Reading a nanobody interface on FAD synthase, one trial at a time

The target is FAD synthase, the enzyme that makes FAD from FMN and ATP; the chain here may be only one domain of it. The binder is a nanobody (VHH). No experiment stands behind any of this: structures and binding outcomes alike are computed.

Target sequence: MKKVIAFGTFDHFHAGHESYLRQARELGEHLTVIIARDETVERLKGRRPDYSERERRKAVMRSGIAERVVLGQHGDKYAVLLKYKPDVIALGYDQFAFTIRLKKFLIDNGMDAKIVRLEPYKPEVHKTSIIRTQKLAGLEQAV

Starting nanobody: DVQLVESGGGLVQPGGSLRLSCAASESIEFYPYMAWYRQGPGEQRELVAVIMFDGSAKYADSVKGRFTISRDNAKNMVYLLMSNLRPEDTAVYYCNRLRGRPWGQGTQVTVSS

Predicted starting complex, target first:
């Protein structure tokens, strides 16, 4: 089973987030999404998200795109990679600084995960009918 | 890897009822979907029921009105209540998160006179 992990804040869940998650899901057979903690976002961006980490997780859960949605760990943002051992790590096109430290972490821990950059949101990809069809197809063999 | 333990199977007469249980080694609150599947002798594993984290459920046509899937996040359990059982319901029953691996050992349900 090819395992994909993706990270994000997902405040005010919208079409751009759906595009990001759908692209990530297409990279494998199982997508785990890691929701940034309120404290982590405040430290990095200078303020807390408008929605709590549990509300943001619930929104991603409700999208139905991912197979697993968990909160990130306090203090050790890469610990989740040791726990879930992904084959692919999906990153947004604007997460360059994250990539440098991630590559070192993978090497130091003997991990072979592939890092894949995703495309920015394109409005023509986001349509209600397309999203509903993709969610139903993503349930594979569901009734 | 998430480990799954199914239980509650057994031998039952046609028209009888059983409740299957599923325990997972990771909290099921992480999973948007949980599901029950079954595999009869010489058959492929088929989806029987799926339940979303909000409690909404969908069923295969062959079991609609007879089976009920439920989840209890506080107890970390998924259930399948099977009523009005028929011989064709005879199978090994498995639970998993949707598209999840690996599989548990399953629990055998046998419907026979």
């Amino acid at each position: 089973m090819k395992k994909v992990i993706a990270f994000g804040t997902f405040d005010h869940f919208h079409a751009g987030h759906e595009s990001y998650l759908r692209q990530a899901r297409e990279l494998g057979e199982h997508l785990t999404v890691i929701i940034a903690r309120d404290e982590t976002v405040e430290r990095l961006k200078g303020r807390r998200p408008d929605y709590s980490e549990r509300e943001r997780r619930k929104a991603v859960m409700r999208s139905g795109i991912a197979e697993r949605v968990v909160l990130g760990q306090h203090g050790d943002k890469y610990a989740v990679l040791l726990k879930y051992k992904p084959d692919v790590i999906a990153l947004g096109y604007d997460q360059f600084a994250f990539t440098i430290r991630l590559k070192k972490f993978l090497i130091d821990n003997g991990m072979d995960a592939k890092i894949v950059r995703l495309e920015p949101y394109k409005p023509e990809v986001h349509k209600t009918s397309i999203i509903r069809t993709q969610k139903l197809a993503g349930l594979e063999q569901a009734v | 890897d998430v480990q799954l333990v199914e239980s509650g199977g057994g031998l039952v007469q046609p028209g009888g009822s059983l409740r299957l249980s599923c325990a997972a080694s990771e909290s099921i609150e992480f999973y948007p979907y949980m599901a029950w599947y079954r595999q009869g002798p010489g058959e492929q594993r088929e989806l029987v029921a799926v339940i979303m984290f909000d409690g909404s459920a969908k069923y295969a046509d062959s079991v609609k009105g007879r089976f009920t899937i439920s989840r209890d996040n506080a107890k970390n359990m998924v259930y399948l209540l099977m009523s009005n059982l028929r011989p064709e319901d005879t199978a090994v029953y498995y639970c998993n998160r949707l598209r999840g691996r690996p599989w548990g050992q399953g629990t055998q349900v046998t419907v026979s006179s």

The site is a patch of helix, strand and loop, rich in positive charge (Arg25, Arg57, Lys58, Arg62, Arg68), with Glu67 as a negative spot and Met61, Val69 and Val70 as greasy ones. The starting nanobody reaches it with all three CDRs. Each trial modifies the incumbent, the best design so far, and its substitutions are kept or dropped together. Substituted residues are always the binder's.

Trial 1 combines F30W, P32V and F53Y. In the incumbent, Phe30 pairs backbone to backbone with target Val69 and rests on Val70, Pro32 sits against Met61, and Phe53 covers Lys58, Met61 and Arg62. With these substitutions, the predicted hold of the binder on the target loosens greatly, so the incumbent stays. The model finds no trustworthy placement for the new side chains, and the old contacts don't explain why such modest swaps cost so much.

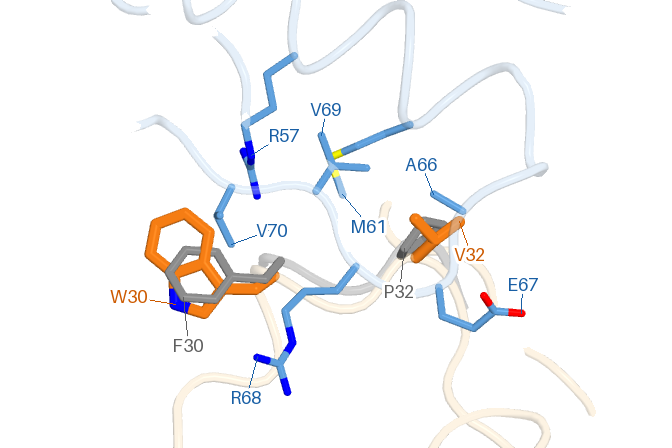
Close-up of F30W and P32V, old side chains gray, new ones orange and target residues blue, including Arg57, Met61, Arg68 and Val70. In every panel, a dashed line is a polar contact in that particular model; the description keeps to bonds found in a majority of the models.

Trial 2 combines F30L, Y31V and R99G. Phe30 is as before, Tyr31 lies on target Arg68, and Arg99 forms a salt bridge with Glu67 while sitting near the like-charged Arg25. In the presence of all three, binding to the target appears severely diminished in the prediction, and the incumbent stays. No dependable new contacts emerge. Gly99 has no side chain to pair with Glu67, which probably contributes.

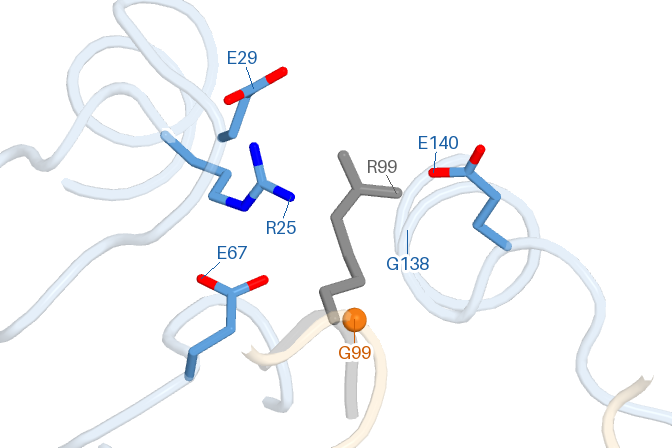
Close-up of R99G laid onto the earlier design's pose, with target Arg25, Glu29, Glu67, Gly138 and Glu140.

Trial 3 combines P32R, Y33R and K58G. Pro32 touches target Met61, Tyr33 touches Gly64 and Leu139, and Lys58 lies against Val143. If the trio is introduced, the predicted verdict for binding is serious impairment; the incumbent stays. The new interface can't be modelled with confidence. One plausible factor is that Arg32 puts a charge where a nonpolar residue met Met61.

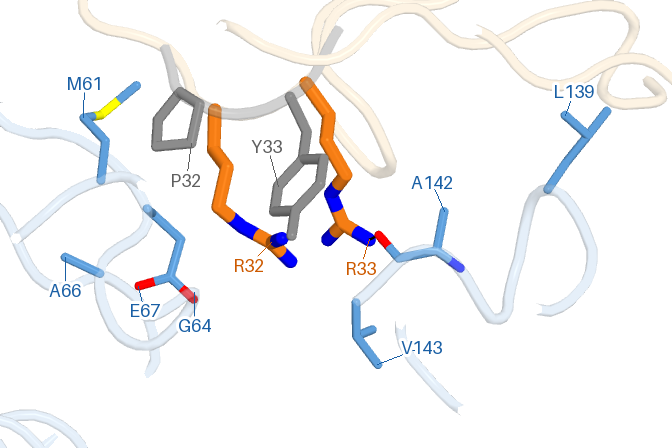
Close-up of P32R and Y33R, with target residues including Met61, Gly64, Glu67, Leu139 and Val143.

Trial 4 combines F30M and Y31M, at the residues that meet target Val69 and Val70 (Phe30) and Arg68 (Tyr31). Scored by prediction, F30M with Y31M. Verdict: a heavy loss, and the incumbent stays. Neither methionine gets a reliable position. Both swaps give up an aromatic ring, and losing the one beside Arg68 may matter.

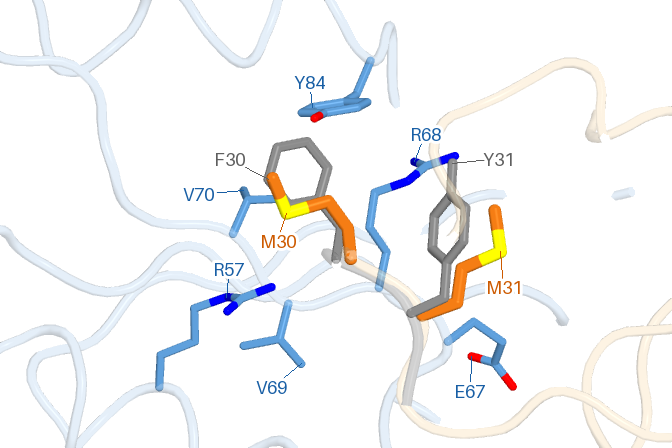
Close-up of F30M and Y31M, with target Arg57, Glu67, Arg68, Val69, Val70 and Tyr84.

Trial 5 combines E26Q, K58G and L98G. Glu26 has a salt bridge to target Arg68 and a hydrogen bond to Tyr84; Lys58 touches Val143 and Leu98 touches Leu139. Predicted effect on affinity of the three together: strongly detrimental. The incumbent stays, and no new contact can be trusted. Gln26 is uncharged and can't keep the salt bridge, a likely part of the cost.

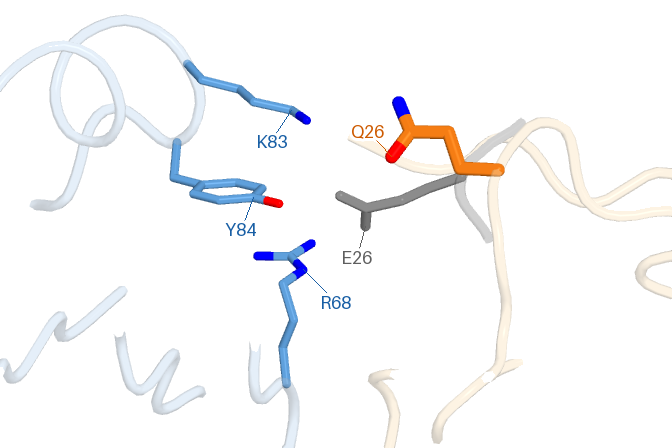
Close-up of E26Q laid onto the earlier design's pose, with target Arg68, Lys83 and Tyr84.

Trial 6 combines Y31E, K58R and R99K. Tyr31 lies on target Arg68, Lys58 on Val143, and Arg99 pairs with Glu67. With this set, the binder's predicted hold on the target loosens greatly, and the incumbent stays. Again the new side chains have no reliable placement. Lys99 keeps the positive charge and Glu31 could in principle suit Arg68, so the contacts leave this one unexplained.

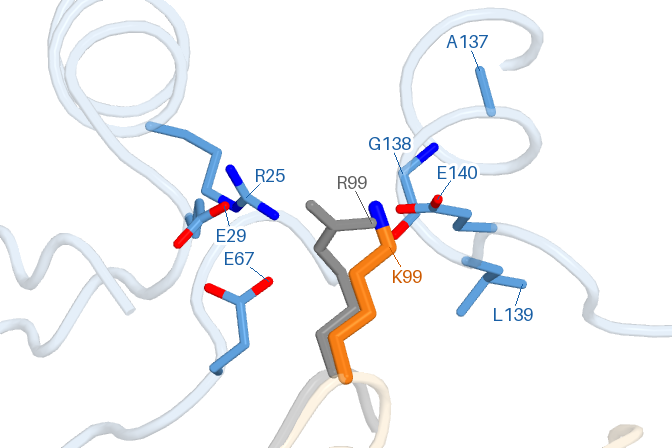
Close-up of R99K laid onto the earlier design's pose, with target residues including Arg25, Glu29, Glu67 and Glu140.

Trial 7 combines F30D and L98G. Phe30 makes its usual contacts with target Val69 and Val70; Leu98 touches Leu139. In the presence of both, binding to the target appears clearly enhanced in the prediction, and the pair becomes the incumbent. Asp30 keeps the Val69 and Val70 contacts and adds a salt bridge with Arg57. Gly98 touches nothing steadily. The pose shifts: Arg99 now hydrogen-bonds to the backbone of target Arg25, Gly28 and Glu29, while Glu26 loses Tyr84. The negative charge facing Arg57 is a likely help, though L98G isn't separated from it.

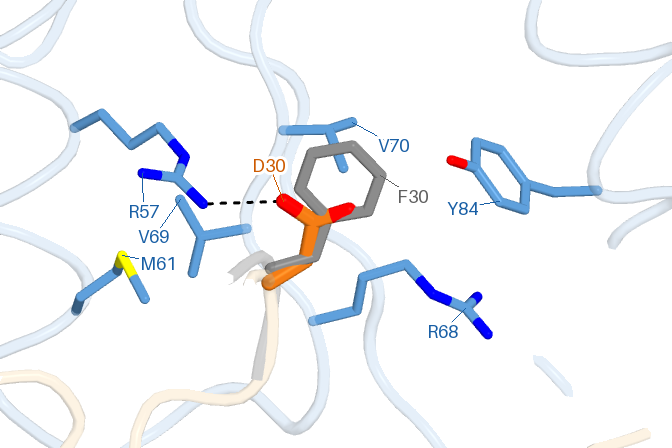
Close-up of F30D, with target Arg57, Met61, Arg68, Val69, Val70 and Tyr84.

Trial 8 combines D30I, Y31F and R101Q. Asp30 holds target Arg57, Tyr31 now only grazes Met61, Glu67 and Arg68, and Arg101 brushes Met1. If these are introduced, the predicted verdict for binding is severe impairment; the incumbent stays. No new contact is dependable. Ile30 can't form the salt bridge with Arg57, the likeliest visible reason.

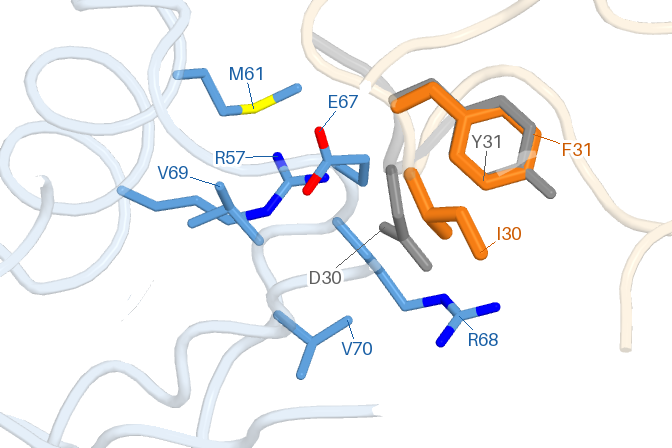
Close-up of D30I and Y31F laid onto the earlier design's pose, with target Arg57, Met61, Glu67, Arg68, Val69 and Val70.

Trial 9 combines E29A, M52F and R101D. Glu29 gives a backbone hydrogen bond to target Arg57; Met52 and Arg101 make only slight contacts, with Met61 and Arg62 and with Met1. Scored by prediction, all three together. Verdict: a heavy loss, so the incumbent stays. Ala29 keeps the backbone bond, Phe52 reaches Leu139, and Asp101 grazes Met1 and His30. Arg99, though unsubstituted, loses its contacts with Arg25 and Gly28, which may account for some of the damage.

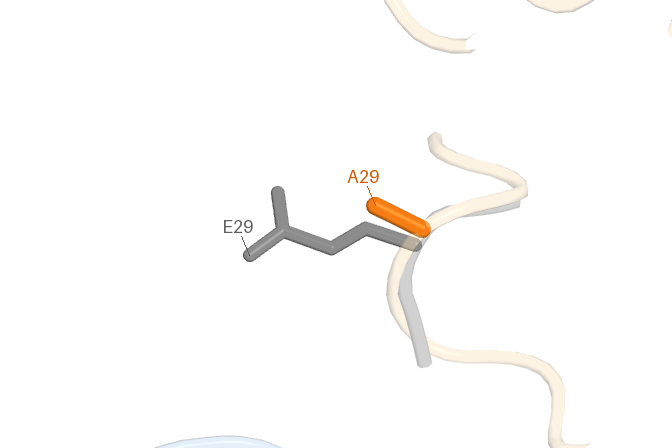
Close-up of E29A, the old binder laid onto the new pose, with no target residue close enough to be drawn.

Trial 10 combines E29L and R99D. Glu29 again offers its backbone to target Arg57; Arg99 pairs with Glu67 and bonds to the backbone of Arg25, Gly28 and Glu29. Predicted effect on affinity of the pair: strongly detrimental. The incumbent stays, without a credible new pose. Asp99 would set negative against negative at Glu67, a probable cause.

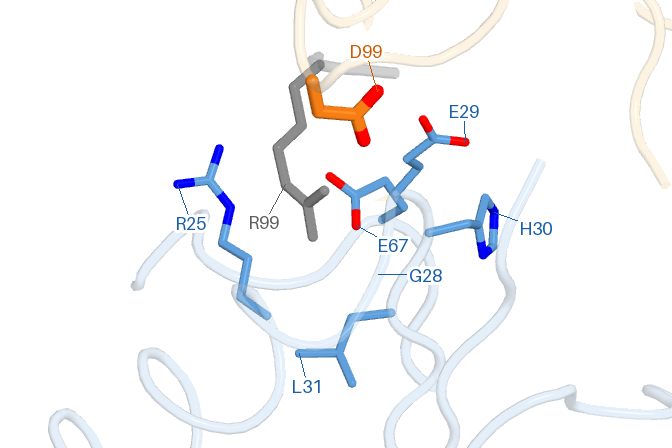
Close-up of R99D laid onto the earlier design's pose, with target Arg25, Gly28, Glu29, His30, Leu31 and Glu67.

Trial 11 combines Y31F, P32V and Y33R. Tyr31 grazes target Met61, Glu67 and Arg68, Pro32 touches Met61, and Tyr33 grazes Gly64. With these substitutions, the predicted hold of the binder on the target tightens greatly, and they form the new incumbent. Phe31 settles on Arg68. Val32 covers Met61, Ala66 and Glu67 and pairs backbone to backbone with Glu67. Arg33 forms a salt bridge with Glu67 and bonds to the backbone of Gly64 and Ala142. That charge pairing probably helps, but Y33R also sat in the failed trial 3, so its company matters.

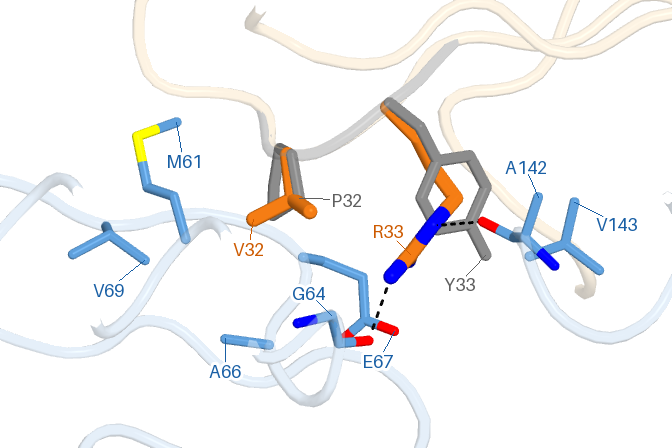
Close-up of P32V and Y33R, the old binder laid onto the new pose, with target residues including Met61, Gly64, Glu67 and Ala142.

Trial 12 combines I28L and S56G, at two residues with no steady target contact. In the presence of both, binding to the target appears essentially unaffected in the prediction, so the incumbent stays. Neither new residue touches the target either, which fits the result, although a few Arg99 contacts rearrange.

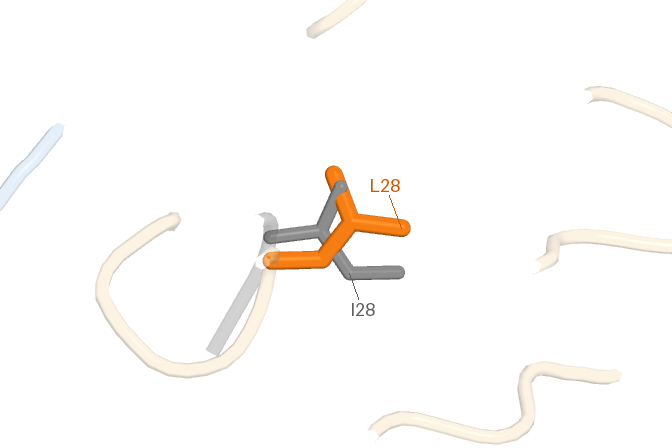
Close-up of I28L, with no target residue close enough to be drawn.

Trial 13 combines I28L, M52F and R97T. Ile28 touches nothing, Met52 grazes target Ala142, and Arg97 hydrogen-bonds to His30 while crowding the like-charged Arg68. If the three are introduced, the predicted verdict for binding is a clear improvement, and they are carried forward. Leu28 and Phe52 make no steady contact; Thr97 only grazes His30 and Glu67. Elsewhere, binder Asp1 gains a salt bridge with Lys3. Relief of the repulsion at Arg68 may be worth more than the lost hydrogen bond.

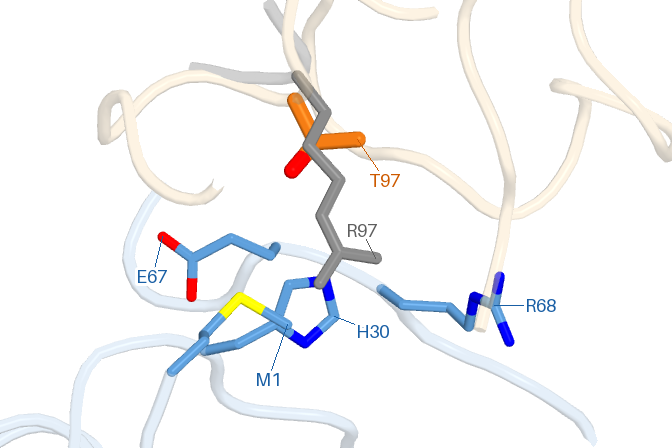
Close-up of R97T, with target Met1, His30, Glu67 and Arg68.

Trial 14 combines F31N, F53K and R99W. Phe31 lies on target Arg68, Phe53 covers Lys58, Met61 and Arg62, and Arg99 pairs with Glu67. Scored by prediction, the full trio. Verdict: a heavy loss; the incumbent stays. No reliable new contacts appear. Lys53 would bring positive charge to Lys58 and Arg62, and Trp99 can't pair with Glu67; either could hurt.

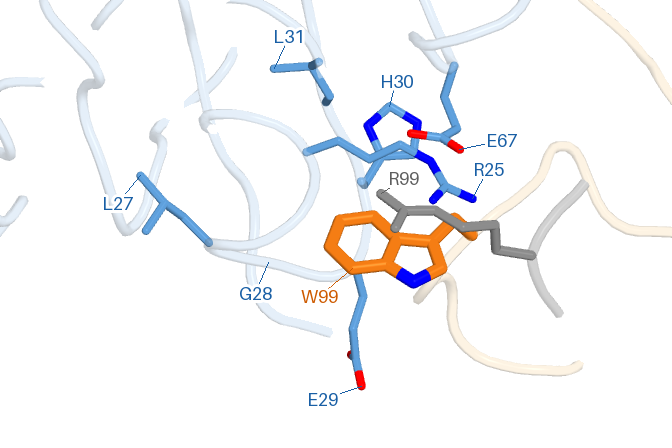
Close-up of R99W laid onto the earlier design's pose, with target residues including Arg25, Gly28, Glu29, His30 and Glu67.

Trial 15 combines F31L, R33K and P102V. Phe31 lies on target Arg68, Arg33 pairs with Glu67 and bonds to the Gly64 backbone, and Pro102 touches Met1. Predicted effect on affinity of the set: plainly detrimental, so the incumbent stays. Leu31 still covers Arg68, but Lys33 loses the Glu67 salt bridge and sits near Arg25, and Val102 loses Met1. The lost charge pairing is a reasonable suspect.

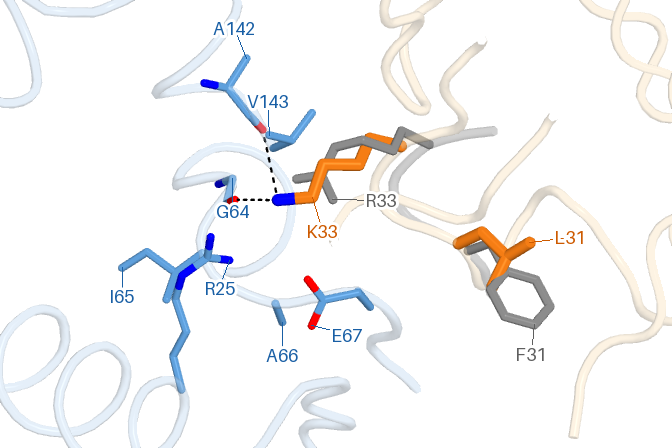
Close-up of R33K and F31L, with target residues including Arg25, Gly64, Glu67, Ala142 and Val143.

The best design overall is therefore the one from trial 13, predicted to bind far more strongly than the start, with a confidently modelled interface.

Final nanobody: DVQLVESGGGLVQPGGSLRLSCAASESLEDFVRMAWYRQGPGEQRELVAVIFFDGSAKYADSVKGRFTISRDNAKNMVYLLMSNLRPEDTAVYYCNTGRGRPWGQGTQVTVSS

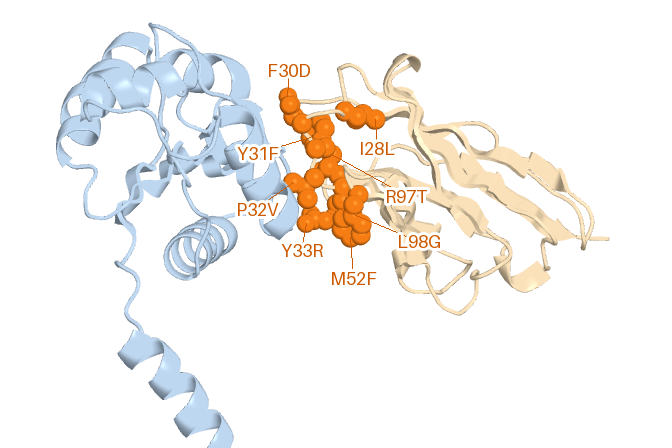
The whole final complex, target pale blue and binder pale orange, with side chains that differ from the start shown as orange spheres.

What do the predictions favor here? Mostly, charges matched to the target's own. Position 30 favors Asp, facing Arg57; Trp, Leu, Met and Ile all came in losing sets. Position 26 favors Glu for Arg68. Position 99 favors Arg near Glu67: Gly, Lys, Asp and Trp all lost, always in company. Position 33 favors Arg for Glu67, given suitable neighbors. Position 31 favors Phe over Arg68, position 32 a small nonpolar Val by Met61, and position 53 Phe across Lys58, Met61 and Arg62. Position 29 contributes through its backbone, so its side chain is harder to judge. Avoid negative charge beside Glu67, and be wary of extra positive charge near Arg68, Lys58 and Arg62. Since every trial joined several substitutions, treat each of these as a lead, not a proven single effect.